# Fitting an antibody to a ferredoxin-type surface

This site on a 4Fe-4S ferredoxin-type domain-containing protein from Eubacteriales mixes cysteine-rich loops with helices bearing acidic, basic and nonpolar side chains. A binder has to cover the greasy parts while compensating the polar groups for the water they lose.

Target sequence: MKNDFRGNCVYCGHCQPCPSEIDIATVNKYMDIARLTPEHVPPSIKSHYQNLLHRGDECIGCRSCEKRCPFGVPVIENMAEASRVFGMGGNKASAE

Starting antibody Fv: VH: QVQLQQPGAELVKPGASVKLSCKASGYTDPFAHTHWVKQRPGRGLEWIGRIDVLSDYTAYNEKFKSKATLTVDKPSSTAYMALSSLTSADSAVYYCARKNVLTEPGIAYWGQGTTLTVSS VL: QAVVTQESALTTSPGETVTLTCRSSTGALTEDDDVNWVQEKPDHLFTGLIGGTSDRIPGVPARFSGSLIGDKAALTITGGQTEDEAIYFCALENNKYLVFGGGTKLTVL

Predicted complex (target, then binder):
Amino acid sequence: MKNDFRGNCVYCGHCQPCPSEIDIATVNKYMDIARLTPEHVPPSIKSHYQNLLHRGDECIGCRSCEKRCPFGVPVIENMAEASRVFGMGGNKASAE
Amino acid sequence: QVQLQQPGAELVKPGASVKLSCKASGYTDPFAHTHWVKQRPGRGLEWIGRIDVLSDYTAYNEKFKSKATLTVDKPSSTAYMALSSLTSADSAVYYCARKNVLTEPGIAYWGQGTTLTVSS
Amino acid sequence: QAVVTQESALTTSPGETVTLTCRSSTGALTEDDDVNWVQEKPDHLFTGLIGGTSDRIPGVPARFSGSLIGDKAALTITGGQTEDEAIYFCALENNKYLVFGGGTKLTVL
């Protein structure tokens, strides 16, 4: 496979479905933006992440997404990194 | 290469509460899930709930929502399950089980269980 | 609530291949589902085998494999060994719940 996107998400959605219903492409996009300025992550991107229905910390590590991805995106690692960079325990997703 | 340490036994009186512990050692990355599972003699396994170590997010089996409360102390790598208003039906072996989300696709590591006896 | 059903007992012999199944009352298990397999040996010794339906947990012997067969999840032990005599539980998982099956007692004679 010869392309510029090895290991990088192209936001195609072929990783779905996710058992945690995480919008993986959108989380990956926010992570790609955050990596451009790691010492100053834009507040607007943090806010967009925090408003997602399901965030990276909800990942259960099943690996289905990585098996479907033709570009070798390390989705599980991206979910962990997003959780560290953007923070947030599950205020909106707390169990009832 | 994770070990989960649970107390072997707890003896408590009806109506009381108990807090069961589960100390993780070895690889304890906080991107992890701790599950709690009940097993009664001659019966299968009942899932009580899960706590996500990183976020403190909890999910509970509806049967246990008013019975169990899951917490985690990240500095000590120790998960806790508090059980309230104990009755003889709560006498069981309780397991903690851990998935390190970065390294395992499934619930890899299990404690040896705490035998809870609720008796007058 | 889903009811997860497994064979209550199966018997095999050393060197033979055996397949355990896991069925959900809510419908066919598909690639959209996440099934775990867990082994219980005597004295309450539990070990995870499989997650994500087909992904072997690191350190688990290669003779254990997970798959979908028809509308069920399956655990296949290829070339079973005497130490594989155990109770095997499947569990259906997502971010909100986990449901165990009743367990299959595997006897190796």

All structures here are modelled, and their effects on binding are predicted rather than measured. Numbering is sequential along each chain. Antibody residues are marked heavy or light, and all others belong to the target. Each design mutates the template, meaning the best design so far.

## Around Lys67 and heavy CDR2

The first design changes heavy alanine 59 to isoleucine and light aspartate 55 to lysine. The alanine only brushes target Ala95, while the aspartate forms a salt bridge with Lys67. Computed binding goes down sharply, and no reliable pose emerges. Repulsion between the lysines is a plausible cause, though the mutations are not tested separately.

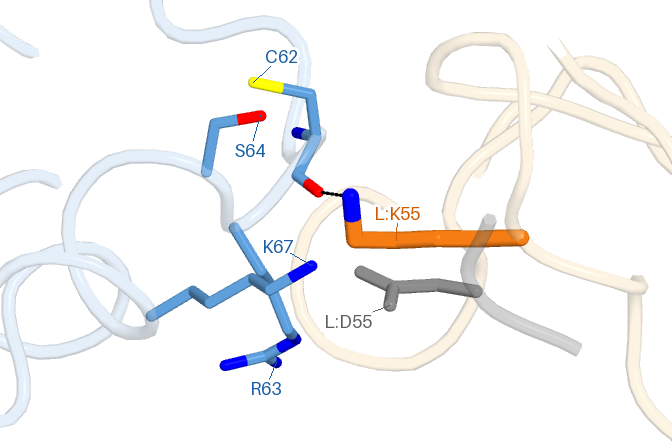
Light aspartate 55 (gray) to lysine (orange), with target Cys62, Arg63, Ser64 and Lys67 in blue. Each close-up shows one of several predicted models, with close polar atoms joined by dashes; only those that persist from model to model count as bonds in the text.

Next, light aspartate 55 to phenylalanine alters the same partner of Lys67, while heavy arginine 50 to glutamine replaces a residue grazing Ile60. Again computed binding falls a long way, with the pose uncertain. Both designs remove the acid, which suggests that its salt bridge matters.

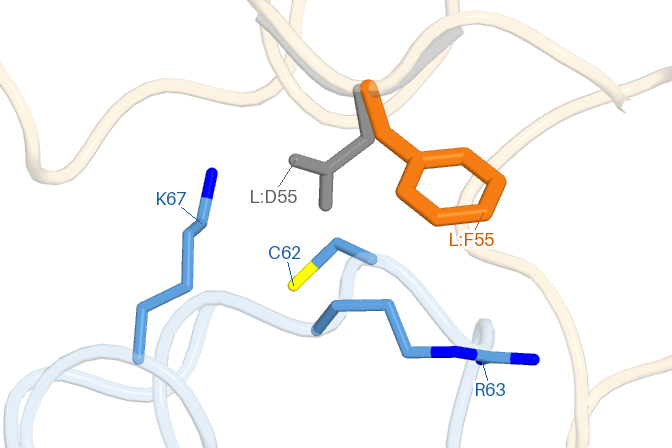
Light aspartate 55 to phenylalanine, overlaid on the template's pose beside target Cys62, Arg63 and Lys67.

Heavy tyrosine 57 to isoleucine replaces a ring resting on Ala93, and light serine 54 to threonine alters a hydrogen-bond partner of Lys67. Computed binding goes down. Both new side chains branch close to the backbone and may fit awkwardly, but there is no dependable pose to check.

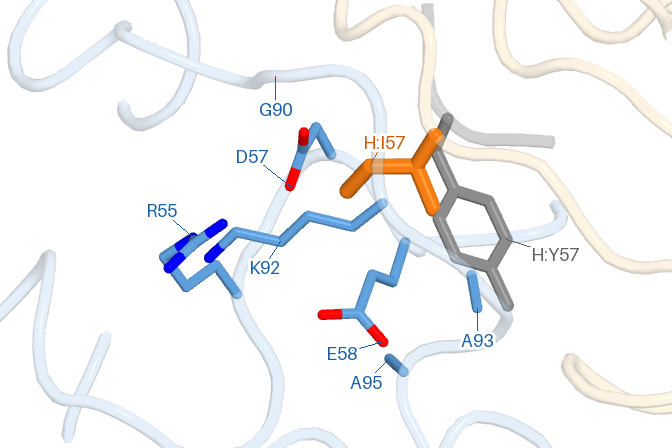
Heavy tyrosine 57 to isoleucine, near target Asp57, Glu58 and Ala93.

The ring on Ala93 grows with heavy tyrosine 57 to tryptophan. Alongside it, light asparagine 95 to glycine removes a side chain that touches Ser20 and hydrogen-bonds to Glu58. Computed binding holds about level, so the template stays. The tryptophan lies against Glu58 and the glycine backbone bonds to Ser20, perhaps an even trade.

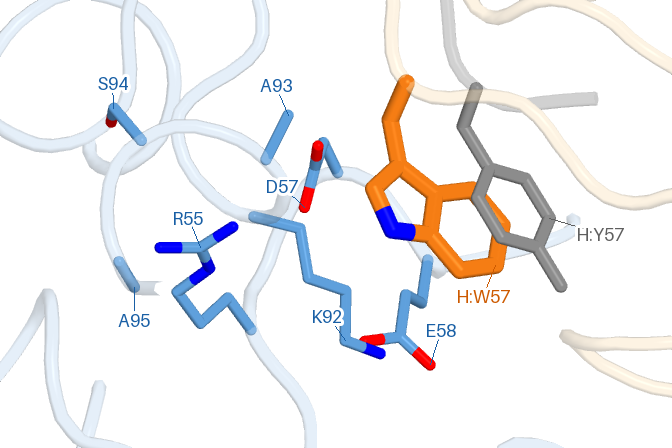
Heavy tyrosine 57 to tryptophan, near target Asp57, Glu58 and Ala93.

## The helix carrying Arg84

Light asparagine 95 to glycine, at the Ser20 and Glu58 contact, now comes with heavy proline 30 to aspartate, where the proline has no steady partner. Computed binding goes up, and both mutations enter the template. The aspartate forms a salt bridge with Arg84 and the glycine backbone again bonds to Ser20, although light Ser54 loses its bond to Lys67. The new charge pair is an attractive explanation, but neither mutation is tested alone.

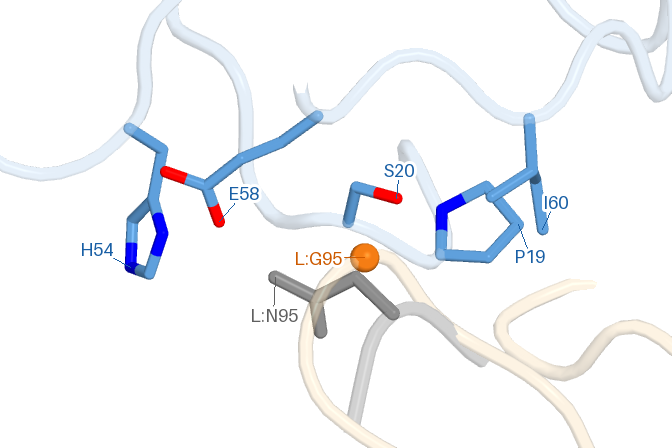
Light asparagine 95 to glycine, near target Pro19, Ser20 and Glu58.

Heavy leucine 54 to tyrosine changes a residue lying against Ser83 and Arg84, while heavy arginine 50 to lysine changes one skimming Asp57 and Glu58. A steep drop in computed binding follows, without a trustworthy pose. The ring may crowd the helix, or lysine may lack arginine's reach.

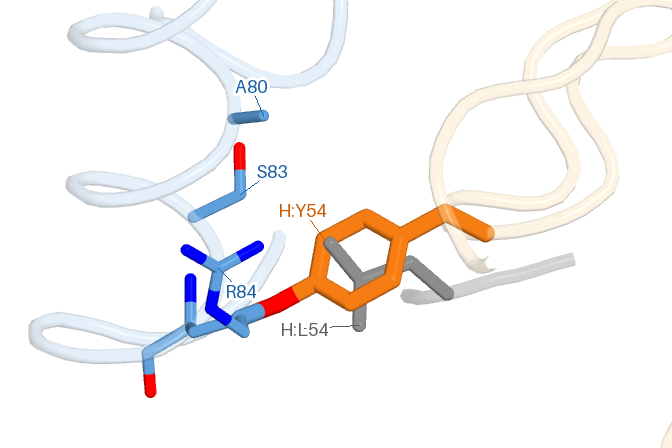
Heavy leucine 54 to tyrosine, near target Ala80, Ser83 and Arg84.

## The loops at Pro19 and Ile60

Heavy proline 105 to glutamate is paired with light asparagine 94 to methionine. The proline sits at the fringe of Ile60, Gly61 and Arg63, and the asparagine at that of Pro19, Ser20 and Ile60. Computed binding goes far down, leaving the pose unresolved. Such faint contacts explain little, though proline may help shape its loop.

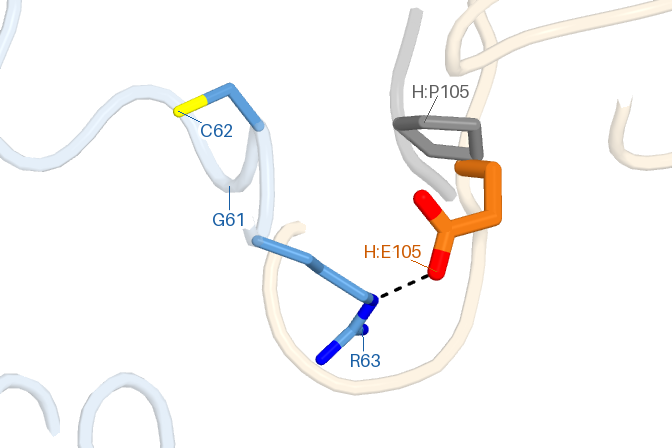
Heavy proline 105 to glutamate, near target Gly61, Cys62 and Arg63.

At the same fringe, light asparagine 94 to leucine accompanies light lysine 96 to arginine, whose original side chain just reaches His54 and Glu58. The loss in computed binding is large, and no convincing pose appears. Perhaps this loop has little room for bulkier groups.

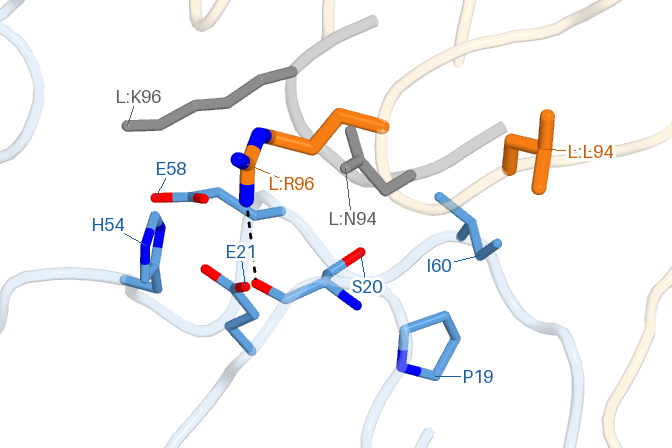
Light lysine 96 to arginine and light asparagine 94 to leucine, near target Pro19, Ser20, His54 and Glu58.

Light asparagine 94 to valine revisits that spot beside Pro19, together with light glutamate 31 to valine, which replaces an acid grazing Pro17 and Arg68. Computed binding drops heavily, again with an uncertain pose. Methionine, leucine and valine together suggest that light position 94 tolerates nonpolar bulk poorly, although each comes with another mutation.

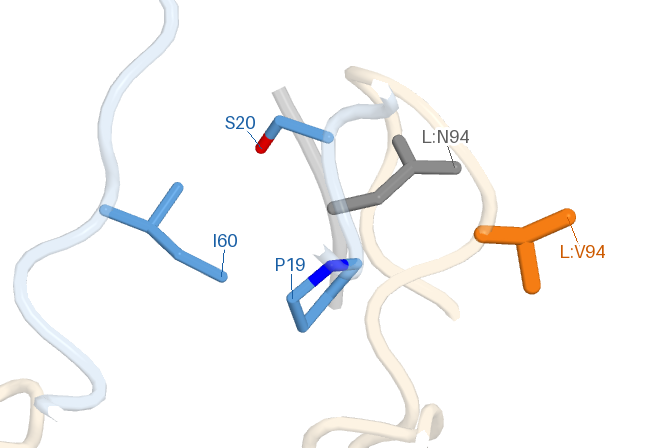
Light asparagine 94 to valine, overlaid on the template's pose beside target Pro19, Ser20 and Ile60.

Light aspartate 34 to asparagine neutralizes a residue against Pro19 and Ile60, and light lysine 96 to serine shortens one loosely touching His54 and Glu58. Computed binding rises, making this the template. The asparagine settles against Cys62, the serine has no steady contact, and light Asp32 gains a salt bridge with Arg68. The bond from light Gly95 to Ser20 disappears. A neutral amide costs less to pull from water than a carboxylate, which may help beside these nonpolar residues.

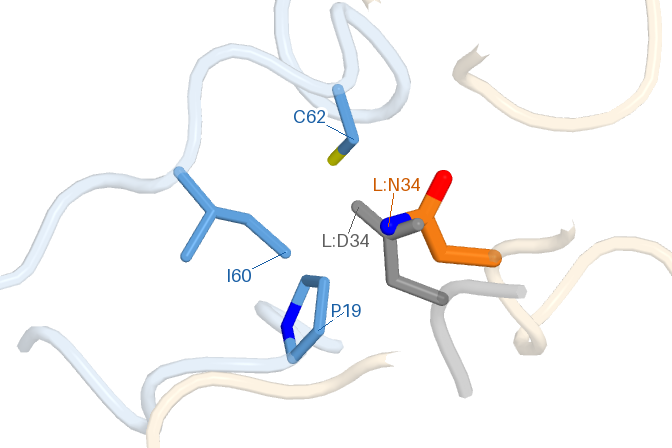
Light aspartate 34 to asparagine, near target Pro19, Ile60 and Cys62.

## The backbone from Cys59 to Arg63

The next design combines heavy histidine 33 to leucine with heavy valine 101 to asparagine. The histidine hydrogen-bonds to the Cys59 backbone and touches Ile60; the valine covers Cys59 and bonds through its own backbone to Arg63. Computed binding goes down steeply. Leucine keeps only the Ile60 contact, asparagine finds no steady partner, and heavy Leu102 loses its backbone bond to Arg63. Each position probably needs its original character, polar for the first and nonpolar for the second.

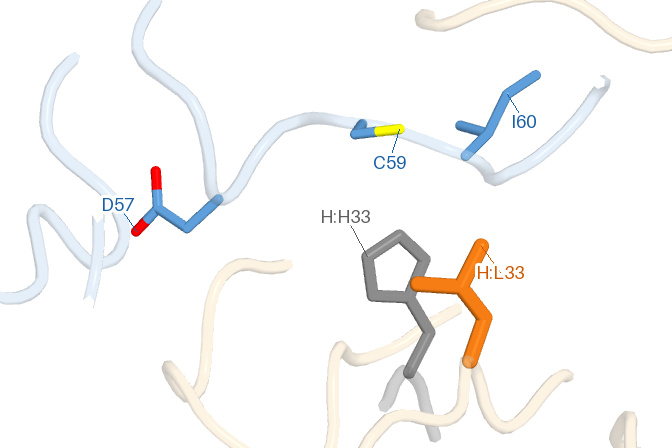
Heavy histidine 33 to leucine, near target Asp57, Cys59 and Ile60.

Heavy valine 101 to phenylalanine enlarges the residue on Cys59, while light glycine 52 to isoleucine adds a side chain at the edge of Cys62 and Lys67. Computed binding ends up much lower. The phenylalanine meets Ile76 and Ala80, giving up Cys59 and the Arg63 bond, and the isoleucine meets Cys62 and Arg63. New packing apparently cannot replace the valine's close fit.

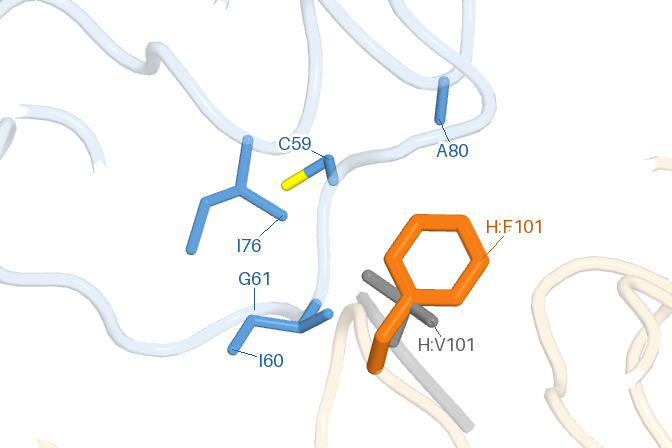
Heavy valine 101 to phenylalanine, near target Cys59, Ile76 and Ala80.

## The flanking helices and Pro19

Heavy aspartate 29 to serine removes an acid just within reach of Arg84, and light asparagine 94 to aspartate puts one where the amide now rests on Pro19. Computed binding falls sharply. Neither new residue holds a steady contact, and hydrogen bonds from light Gly95 to Pro19 and heavy Thr58 to Asn91 vanish. Negative charge is probably better placed near arginine than near proline.

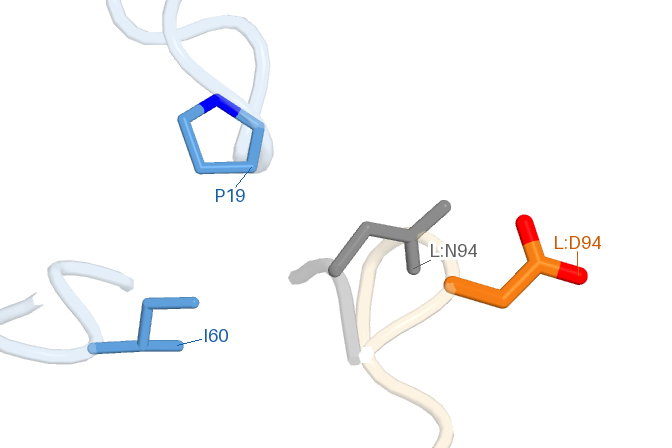
Light asparagine 94 to aspartate, near target Pro19 and Ile60.

Light aspartate 32 to asparagine changes a residue touching Pro17 and salt-bridged to Arg68; light asparagine 34 to tyrosine changes the one against Cys62. Computed binding is essentially unchanged, and neither is kept. The new asparagine retains Pro17 and hydrogen-bonds to Arg68. The tyrosine spans Pro19, Cys62 and Ser64, bonding to Ser64 and Arg68. These gains may offset losing the salt bridge and heavy-chain contacts with Asn91.

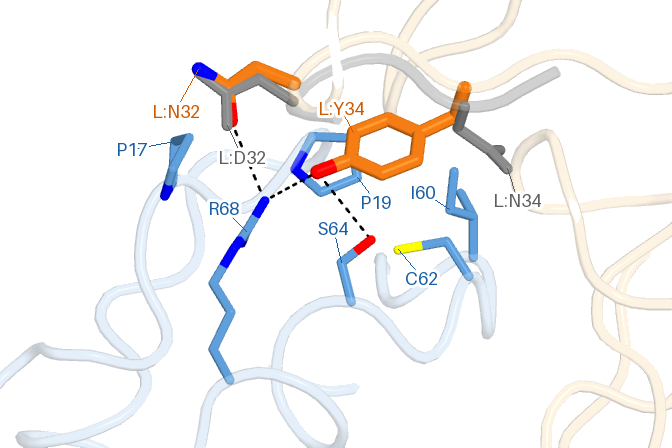
Light asparagine 34 to tyrosine and light aspartate 32 to asparagine, near target Pro17, Cys62, Ser64 and Arg68.

Heavy serine 55 to valine replaces a hydrogen-bond partner of Asp57. With it, heavy leucine 102 to tyrosine replaces a residue nestled against Ile76, Glu77 and Ala80, its backbone bonded to Arg63. Computed binding goes down a long way. Valine touches Asp57, Ala80 and Ser83 but loses the hydrogen bond, while tyrosine keeps all the leucine's contacts except Ala80. Covering an acid without bonding to it may be costly, as may a poorer fit on the helix.

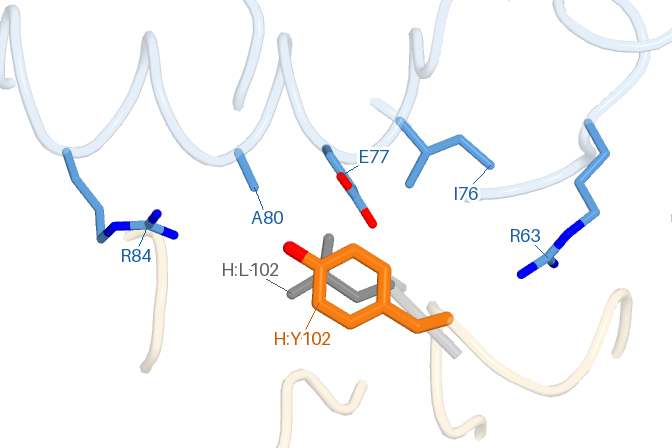
Heavy leucine 102 to tyrosine, near target Arg63, Ile76, Glu77 and Ala80.

## The acidic patch at Asp57 and Glu58

Heavy aspartate 56 to asparagine alters a residue brushing Asn91, and heavy tyrosine 57 to histidine swaps the ring against Glu58 and Asn91. Computed binding scarcely moves, so the template stands. Both replacements keep those contacts. Like tryptophan earlier, histidine suggests that various aromatic rings can serve here.

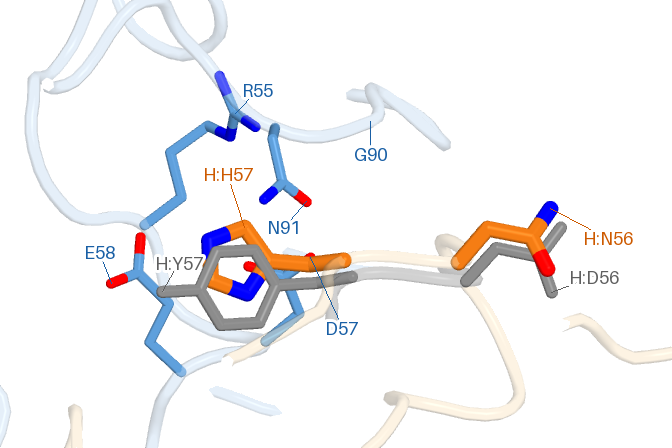
Heavy tyrosine 57 to histidine and heavy aspartate 56 to asparagine, near target Asp57, Glu58 and Asn91.

Heavy aspartate 52 to asparagine changes an acid close to target Asp57, while light asparagine 94 to glycine removes a side chain resting on Pro19. Computed binding goes up, and both are kept. The new asparagine hydrogen-bonds to the Asp57 backbone, and heavy Arg50 gains a bond to the Glu58 backbone, though heavy Thr58 lets go of Asn91. The glycine only skims Pro19 and Ile60. Relief of charge repulsion probably contributes, and glycine may ease a tight loop, but their shares cannot be separated.

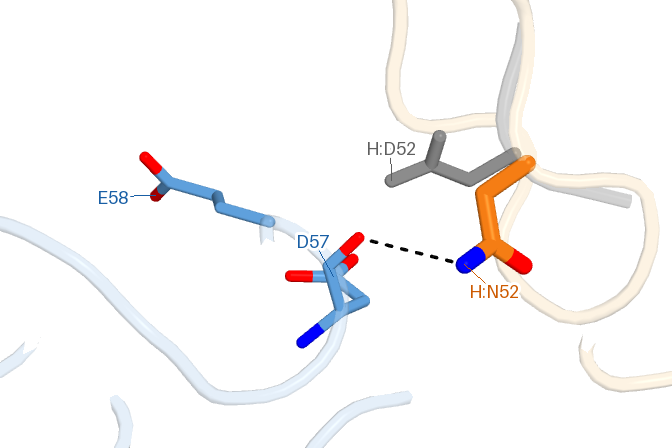
Heavy aspartate 52 to asparagine, near target Asp57 and Glu58.

## The whole interface

This last design is the best overall, with computed binding far above the start. It carries heavy Asp30 and Asn52, plus light Asn34, Gly94, Gly95 and Ser96.

Final sequence: VH: QVQLQQPGAELVKPGASVKLSCKASGYTDDFAHTHWVKQRPGRGLEWIGRINVLSDYTAYNEKFKSKATLTVDKPSSTAYMALSSLTSADSAVYYCARKNVLTEPGIAYWGQGTTLTVSS VL: QAVVTQESALTTSPGETVTLTCRSSTGALTEDDNVNWVQEKPDHLFTGLIGGTSDRIPGVPARFSGSLIGDKAALTITGGQTEDEAIYFCALEGGSYLVFGGGTKLTVL

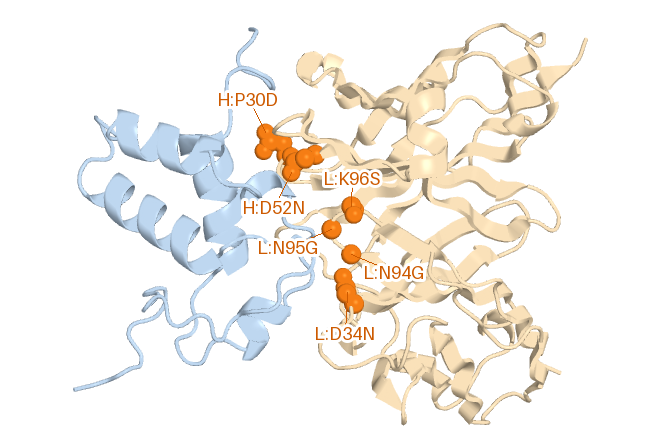
The final complex, with the target pale blue, the binder pale orange and side chains that differ from the start as orange spheres.

The predictions favor a binder that hydrogen-bonds along the target backbone from Asp57 to Ile60, using heavy Asn52, Arg50, His33 and Lys99. Aliphatic side chains at heavy Val101 and Leu102 cover Cys59 and the Ile76 to Ala80 patch while their backbones engage Arg63. Heavy Phe31 covers Met79 and Ala80, heavy Ser55 offers Asp57 a hydroxyl, and an aromatic ring suits heavy position 57.

Around this core, the models prefer acids facing bases: heavy Asp29 and Asp30 at target Arg84, light Asp32 at Arg68, and light Asp55 at Lys67. They also favor neutral residues at heavy 52 and light 34, and small ones at light 94 to 96. With the caution that all mutations come in pairs, they argue against an acid facing target Asp57, nonpolar bulk or an acid at light 94, and rings at heavy 101 or 102.